A binder at this site had to cover exposed hydrophobic side chains while accommodating the arginines around them and finding partners for open backbone groups. The surface, built mainly from strands and loops, belonged to the YcgL domain-containing protein M911_01360 from Gammaproteobacteria, and the binder was a nanobody. Every structure and binding verdict here came from computation, not experiment.

Target sequence: MQCYVYRSSRRQDTYVYLPAKDDFSNIPQALLNVFGTPEFALEFVLSPDRRLAREDPSQVLANLKNQGFHLQMPPENDRPA

Starting nanobody: QVQLQESGGGTVQPGGSLKLSCSAAPELFRRLKTMGWFRQAPGQEREFVAGIVELTGDTYYADSVKGRFTISRDNAMNAVYLQMNSVKAEDTAVYYCAAGRHPSGSRSLSSFDYWGQGTQVTVSS

Co-folded model of the target and the binder:
């Protein structure tokens, strides 16, 4: 499944994954307001076998299917104090 | 203060192999989401060689090195490597380690916030 990753302009180490490039229509507006202007980072092919640095690939696939996006928050060690 | 340190440069014969290393302090390395190598020969523009994205593990190569060079990232060693195989005279250049705080598939210089001082690779018979 082709996946498109966008970086938050307002939040450190915060990303959203999309199943279609530039299709933010499924993201709640309140979330977009906090996220800021999405900045395209990269595209890649996601499968259940694909290892990601921090996310569970099966959960990402499920979120893309069921809600049209997946939100990745920063890890606790990297969050601003 | 030097934030990225290259090592492993030197002289190698055509067809030979060389491994370059780039390291950073652990606190910085954990924040580096894209790392890569660029090179510059005398009188030439700095060109992209290879890159690796931490978030997905994806790697990128310039066409001129594809199949001969391999980039890798070792989080335990806080280092990125460039394995150079089957080297050619045209690989002679200063090799620069580069890193960015954001994941990016871009090969552009502007995607990299941190740079090493460079290490010379010379391919000579």
């Amino acid at each position: 499944m082709q996946c498109y990753v966008y970086r938050s302009s307002r939040r450190q180490d915060t990303y959203v994954y999309l199943p279609a490039k530039d299709d933010f229509s499924n993201i709640p507006q309140a979330l977009l307001n906090v996220f800021g202007t999405p900045e395209f980072a990269l595209e890649f092919v996601l499968s259940p076998d694909r290892r990601l640095a921090r996310e569970d690939p099966s959960q990402v696939l499920a979120n893309l299917k069921n809600q049209g996006f997946h939100l990745q928050m920063p890890p606790e060690n990297d969050r601003p104090a | 203060q030097v934030q990225l340190q290259e090592s492993g440069g030197g002289t190698v014969q055509p067809g030979g192999s060389l491994k370059l290393s780039c390291s950073a302090a652990p606190e910085l390395f954990r924040r580096l989401k894209t790392m890569g190598w660029f090179r510059q020969a005398p009188g030439q523009e700095r060109e992209f060689v290879a890159g690796i994205v931490e978030l997905t593990g994806d790697t990128y190569y310039a066409d001129s090195v594809k199949g001969r060079f391999t980039i890798s990232r070792d989080n335990a060693m806080n280092a990125v490597y460039l394995q150079m195989n089957s080297v050619k005279a045209e690989d002679t250049a200063v090799y620069y380690c580069a890193a960015g705080r954001h994941p990016s598939g871009s090969r552009s210089l502007s995607s990299f916030d941190y740079w090493g001082q460079g290490t010379q690779v010379t391919v000579s018979s």

At the start, the binder's CDR2 laid Val53 against target Leu42, and Thr56 against Leu42, Phe44 and Leu52. Binder Leu55 and Thr56 made backbone hydrogen bonds to target Ala53 and Arg50, respectively, and binder Asp58 formed a salt bridge with that arginine. In CDR3, His102 rested on target Arg7, Pro103 rested on Tyr15, and Gly105 paired its backbone with that of Ala41. In CDR1, Lys33 sat near the like charge of target Arg54.

Each mutant was compared with its parent, the best design up to that point. All swaps were in the binder.

## Mutant 1: S104I

S104I made the nanobody less likely to bind, by the model, and was dropped. Ser104 in CDR3 had only grazed target Ala41, yet with isoleucine no reliable binding pose emerged. A bulkier, branched side chain may have disturbed the loop, though so faint a contact explained little.

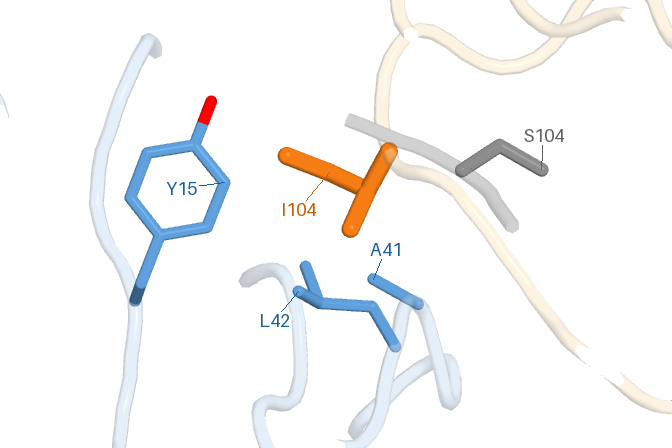
S104I is shown near target Tyr15, Ala41 and Leu42, with the old side chain gray, the new one orange and target residues blue. In every panel, a dashed line is a polar contact in that particular model; only those that persist from model to model count as bonds in the text.

## Mutant 2: P103F

With P103F, the modelled interaction got weaker, and the parent stayed. Pro103 had lain against target Tyr15, whereas the mutant could not be placed with confidence. Proline offers a compact nonpolar ring and restrains the backbone, and phenylalanine may have cost CDR3 both its fit and its shape.

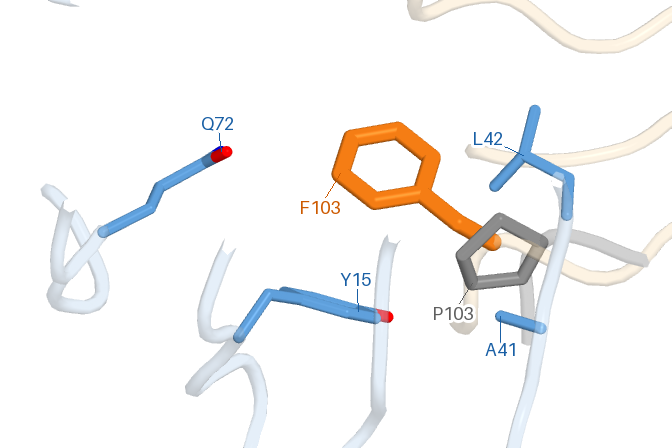
P103F is shown with target Tyr15, Ala41, Leu42 and Gln72.

## Mutant 3: L55I/Y60I

The CDR2 pair L55I/Y60I was expected to give a weaker binder and was set aside. Leu55 had shared a backbone hydrogen bond with target Ala53, while Tyr60 had just brushed target Leu42. The mutant's pose was uncertain. Branching next to the backbone at position 55 might have strained that bond, but neither swap was tested alone.

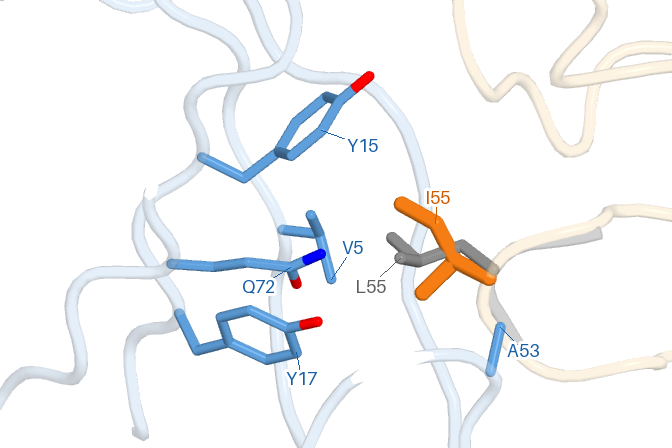
L55I is shown among target Val5, Tyr15, Tyr17, Ala53 and Gln72.

## Mutant 4: R30T

R30T left the modelled interaction about the same, so the parent was retained. Neither arginine nor threonine at this CDR1 position held a steady contact with the target, which probably explained why losing the charge mattered little.

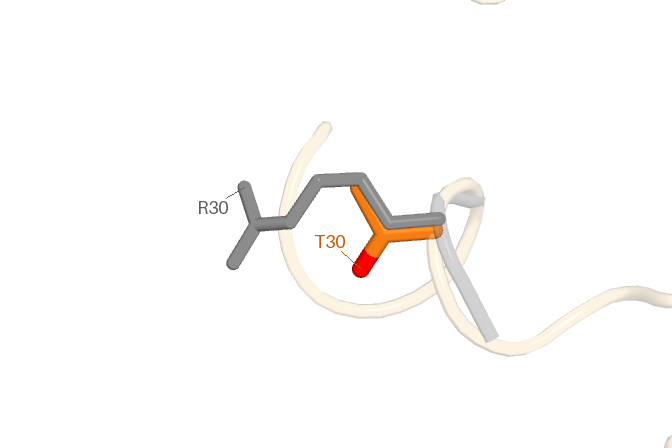
R30T is shown with no target residue close enough to draw.

## Mutant 5: G57I

G57I made the nanobody more likely to bind, by the model, and this mutant became the parent. Gly57 in CDR2 had made no lasting contact, but isoleucine lay against target Arg51, Leu52 and Ala53. The gain plausibly came from covering unused surface on this loop, where even arginine offers a nonpolar stem to pack against.

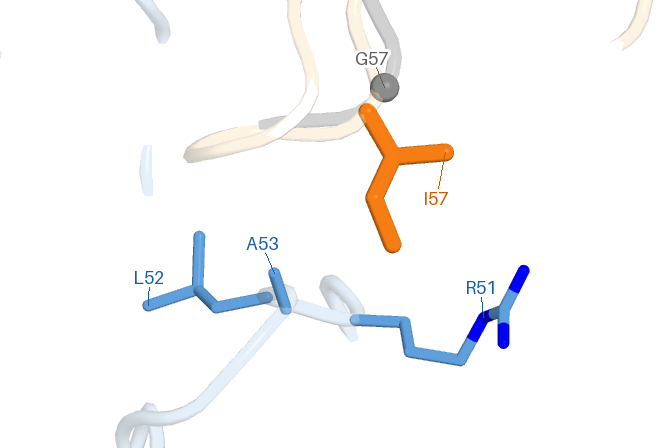
G57I is shown beside target Arg51, Leu52 and Ala53.

## Mutant 6: L55A

The modelled interaction got much weaker with L55A, and leucine was kept. In the parent, Leu55 rested on target Tyr15 as well as bonding to the backbone of Ala53. The mutant had no dependable pose. Since alanine can make the same backbone bond, the loss suggested that the side chain's nonpolar bulk mattered.

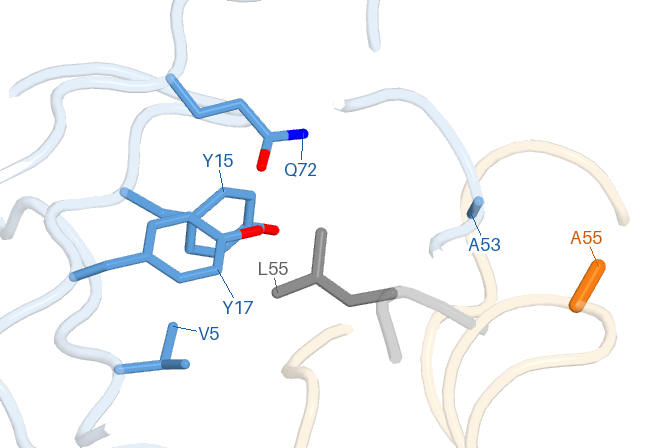
L55A is laid onto the parent's pose, with target Val5, Tyr15, Tyr17, Ala53 and Gln72.

## Mutant 7: R30K/I57W

R30K/I57W was expected to be a stronger binder, and both swaps were carried forward. Trp57 covered the same target residues as isoleucine had, Arg51, Leu52 and Ala53, while Lys30, like the arginine before it, had no stable partner. The broad indole ring seemed the likelier source of the gain, although the two swaps were not separated.

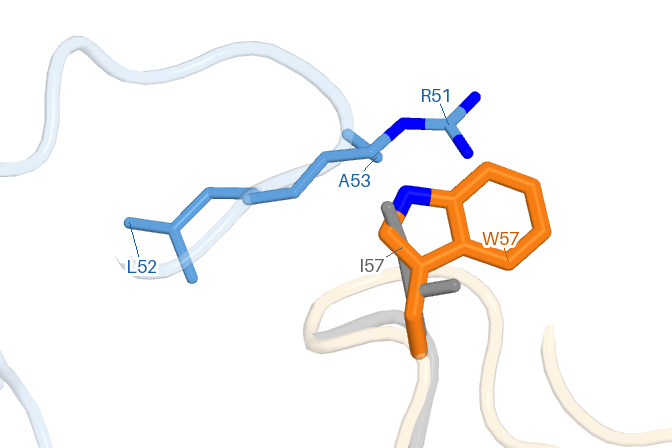
I57W is shown beside target Arg51, Leu52 and Ala53.

## Mutant 8: T56V/W57I/G105Y

With T56V/W57I/G105Y, the modelled interaction got stronger, and the triple mutant became the parent. Val56 kept threonine's contacts with target Leu42, Phe44 and Leu52 and its backbone hydrogen bond to Arg50. Position 57, back to isoleucine, still covered target Arg51 through Ala53. In CDR3, Tyr105 leaned on target Leu42, replacing glycine's backbone bond to Ala41.

Elsewhere, binder Val53 lost its packing against Leu42, and binder Asp58 its salt bridge to Arg50. A methyl in place of a hydroxyl at 56 and a new ring at 105 may have suited the hydrophobic patch enough to outweigh those losses, but no single swap could be credited.

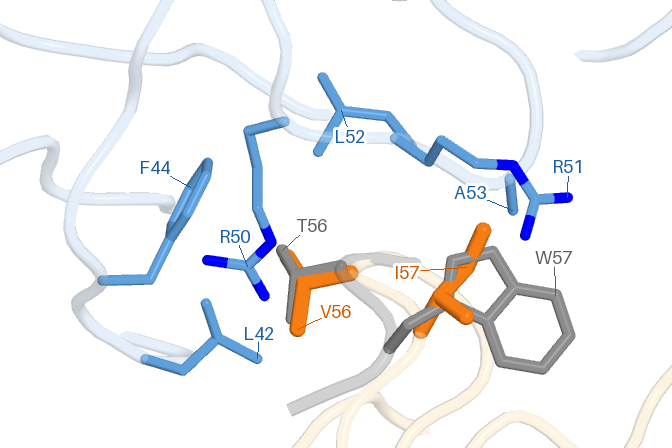
T56V and W57I are shown with target Leu42, Phe44 and Arg50 through Ala53.

## Mutant 9: P103W

By the model, P103W was far less likely to bind, and it was discarded. Proline's contact with target Tyr15 gave way to an unresolved pose. Together with the phenylalanine result, this suggested that the CDR3 position had little room for a large aromatic group, needed proline's rigidity, or both.

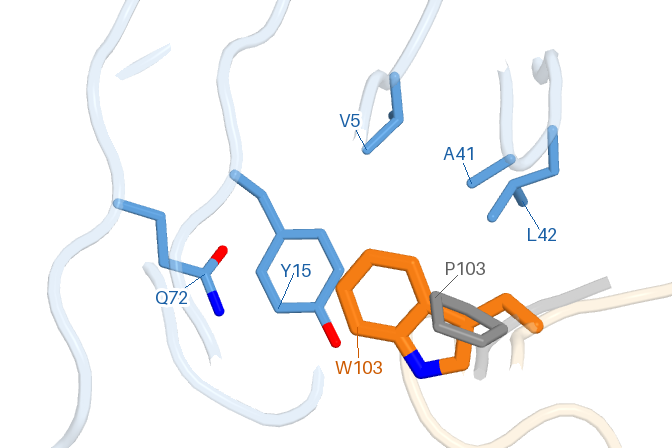
P103W is shown with target Val5, Tyr15, Ala41, Leu42 and Gln72.

## Mutant 10: L55M

L55M was expected to be a stronger binder and took over as parent. Met55 preserved leucine's contact with target Tyr15 and the backbone bond to Ala53, and it also reached target Val5. Its longer, unbranched, flexible side chain probably followed the nonpolar face of these strands more closely.

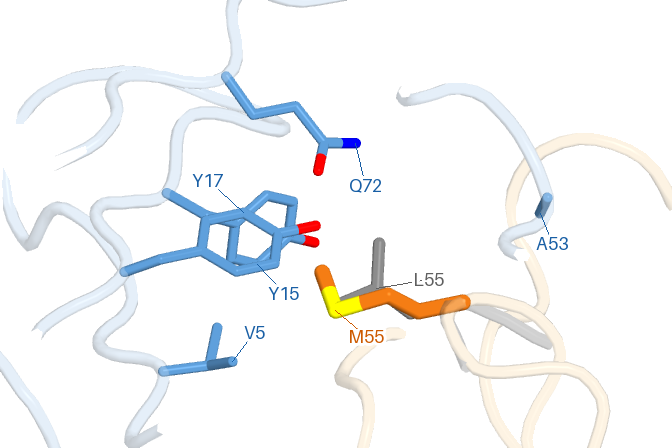
L55M is shown among target Val5, Tyr15, Tyr17, Ala53 and Gln72.

## Mutant 11: V56E

V56E made the modelled interaction much weaker, so valine stayed. In this parent, Val56 sat against target Phe44 and made the backbone bond to Arg50. The mutant adopted a different pose, in which Glu56 formed a salt bridge with target Arg54 and a backbone hydrogen bond to Gln72, but lay near the like charge of Asp13. The hydrophobic patch apparently could not accommodate a carboxylate, and the new polar contacts did not compensate.

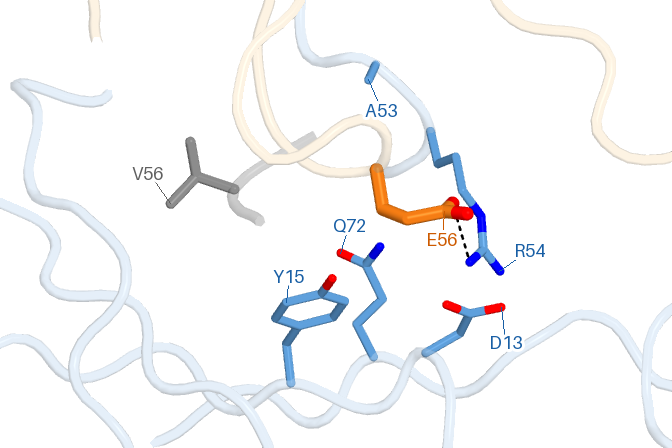
V56E is shown with the old binder laid onto the new pose, near target Asp13, Tyr15, Ala53, Arg54 and Gln72.

## Mutant 12: V53N

A much weaker binder was expected from V53N, which was not kept. Valine and asparagine at this CDR2 position both merely skimmed target Leu42, so the contacts did not explain the loss. One possibility was that valine supported the loop's shape in a way a polar amide could not.

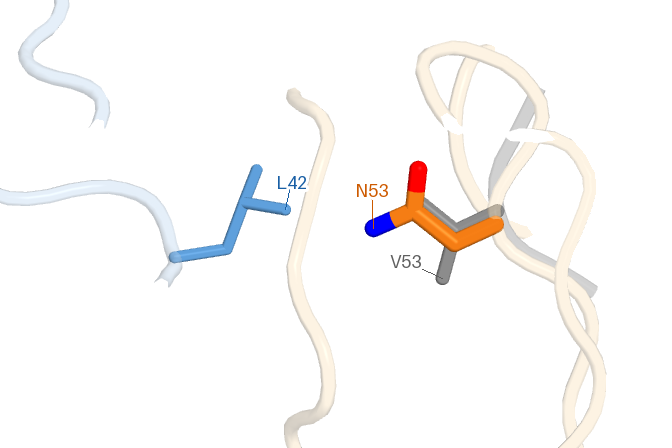
V53N is shown next to target Leu42.

## Mutant 13: H102Y

H102Y was about as likely to bind as the parent, by the model, and histidine remained. His102 in CDR3 had both lain against target Arg7 and hydrogen-bonded to it, while tyrosine kept only the packing. A flat ring against the arginine may have been enough, or the larger ring may have offset the lost bond.

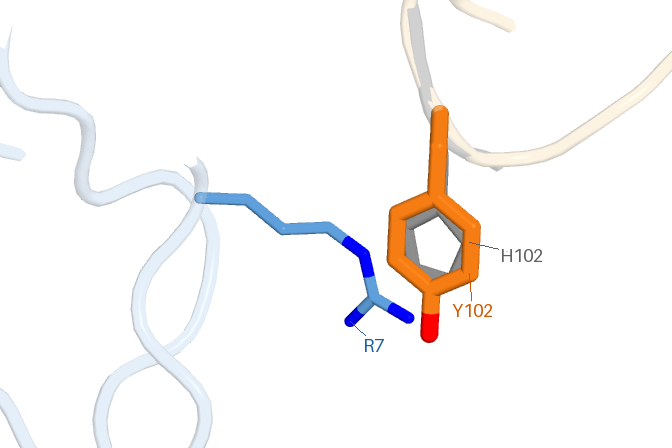
H102Y is shown next to target Arg7.

## Mutant 14: V53Y/V56Y

The modelled interaction got far weaker with V53Y/V56Y, and the parent stood. Val53 had been at the fringe of target Leu42, while Val56 had met Phe44 and bonded to Arg50. No trustworthy pose was found with the tyrosines. Two large rings may have crowded CDR2, though either could have been responsible.

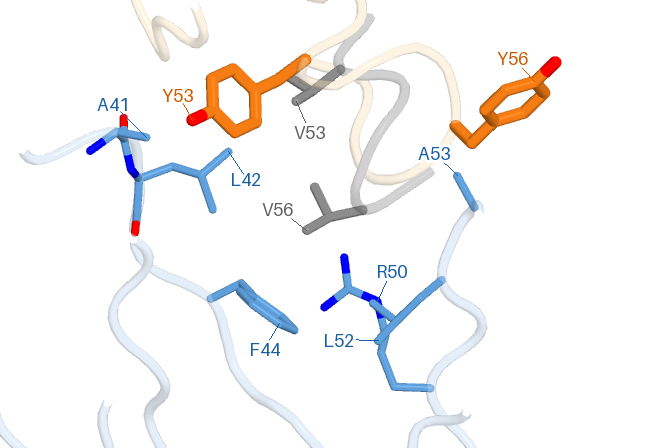
V53Y/V56Y is laid onto the parent's pose, with target Ala41, Leu42, Phe44, Arg50, Leu52 and Ala53.

## Mutant 15: R31L

R31L produced no clear change in the modelled interaction and was not adopted. Arg31 in CDR1 had made only glancing contact with target Gln12, and leucine made none that lasted. There was apparently little to lose at this edge of the interface.

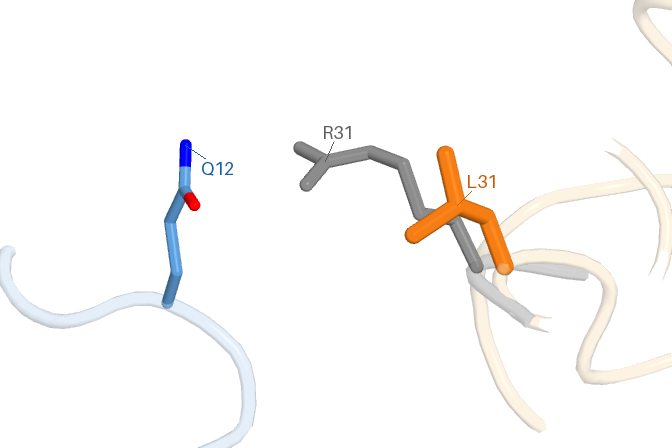
R31L is shown near target Gln12.

## Mutant 16: I57V/D58N/P103V

I57V/D58N/P103V was far less likely to bind, by the model, and none of its swaps was kept. Ile57 had covered target Arg51 through Ala53, Asp58 had scarcely reached Arg50, and Pro103 had rested on Tyr15. The mutant lacked a convincing pose. It shortened a packing side chain, removed a negative charge near an arginine and loosened CDR3 all at once, so the cause remained open.

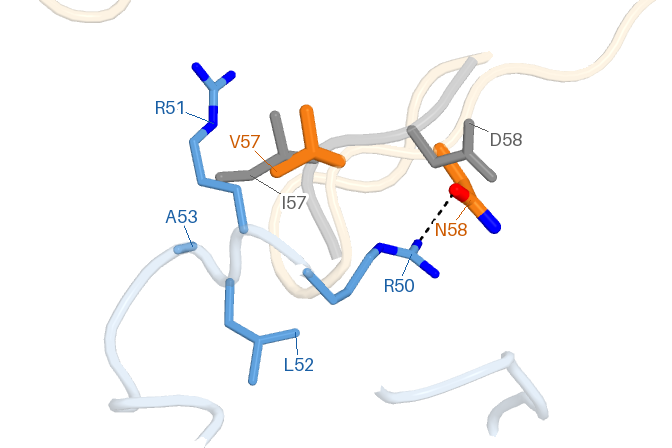
I57V and D58N are shown with target Arg50, Arg51, Leu52 and Ala53.

## Mutant 17: M55Y

M55Y was expected to be a much weaker binder, and methionine stayed. Met55 had touched target Val5 and Tyr15 while bonding to the Ala53 backbone, but the tyrosine mutant could not be positioned reliably. A rigid ring with a polar tip probably fitted poorly where a flexible aliphatic chain had lain.

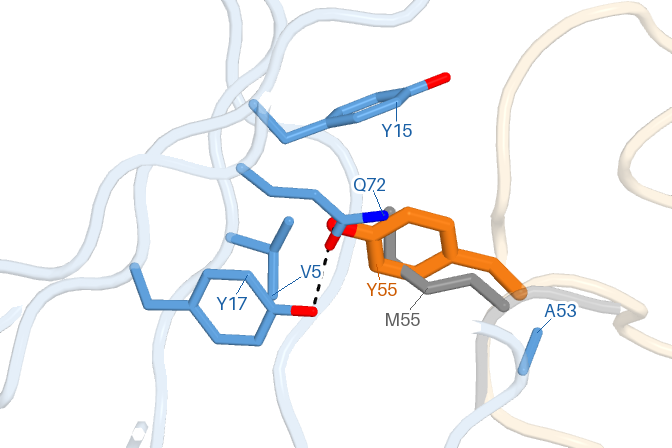
M55Y is shown among target Val5, Tyr15, Tyr17, Ala53 and Gln72.

## Mutant 18: R31K

With R31K, the modelled interaction was essentially unchanged, and the parent was retained. Lysine preserved the charge but gave up arginine's faint contact with target Gln12. As leucine had fared similarly, charge at this position seemed unimportant.

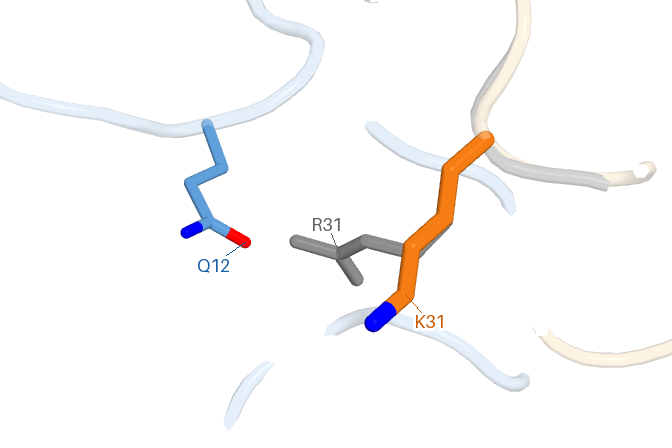
R31K is shown near target Gln12.

## What the predictions favored

The best design was mutant 10, which carried R30K/L55M/T56V/G57I/G105Y and was expected to be a far stronger binder than the starting nanobody.

Final sequence: QVQLQESGGGTVQPGGSLKLSCSAAPELFKRLKTMGWFRQAPGQEREFVAGIVEMVIDTYYADSVKGRFTISRDNAMNAVYLQMNSVKAEDTAVYYCAAGRHPSYSRSLSSFDYWGQGTQVTVSS

Its interface was predicted with confidence. Alongside the contacts of positions 55 to 57, 102, 103 and 105, binder Glu54 lay against target Ala53, and binder Lys30 formed a salt bridge with target Asp78. That bridge had been absent when lysine was introduced, so its value was uncertain.

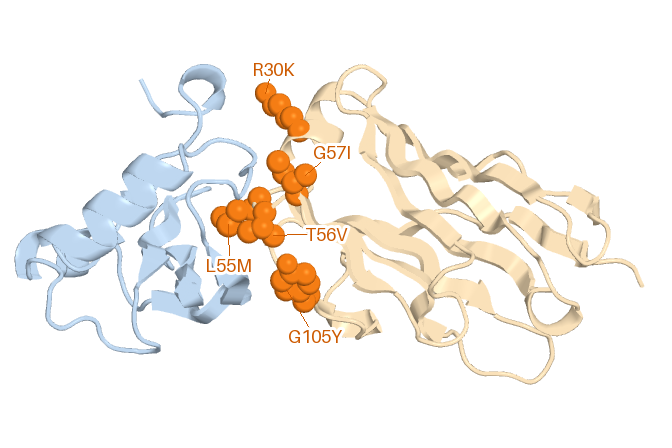
The whole final complex is shown with the target pale blue, the binder pale orange and side chains that differ from the start as orange spheres.

The predictions favored a hydrophobic run in CDR2, held by backbone hydrogen bonds to target Arg50 and Ala53. The clearest evidence, from single swaps, supported flexible methionine at binder position 55, against target Val5 and Tyr15, and isoleucine at 57, over Arg51 through Ala53, where tryptophan also fitted. Position 56 suited a small, uncharged valine or threonine beside target Phe44. In CDR3, they favored proline at 103 against target Tyr15 and accepted histidine or tyrosine at 102 against Arg7. Tyr105 on target Leu42 belonged to a favorable combination but was never isolated.

The swaps to avoid, by the model, were alanine or tyrosine at 55, glutamate at 56, asparagine at 53, large aromatics at 103, isoleucine at 104, and paired tyrosines at 53 and 56. Single swaps at 30 and 31 made little difference. Despite the site's many arginines, the predictions chiefly favored nonpolar side chains sized to the surface between them.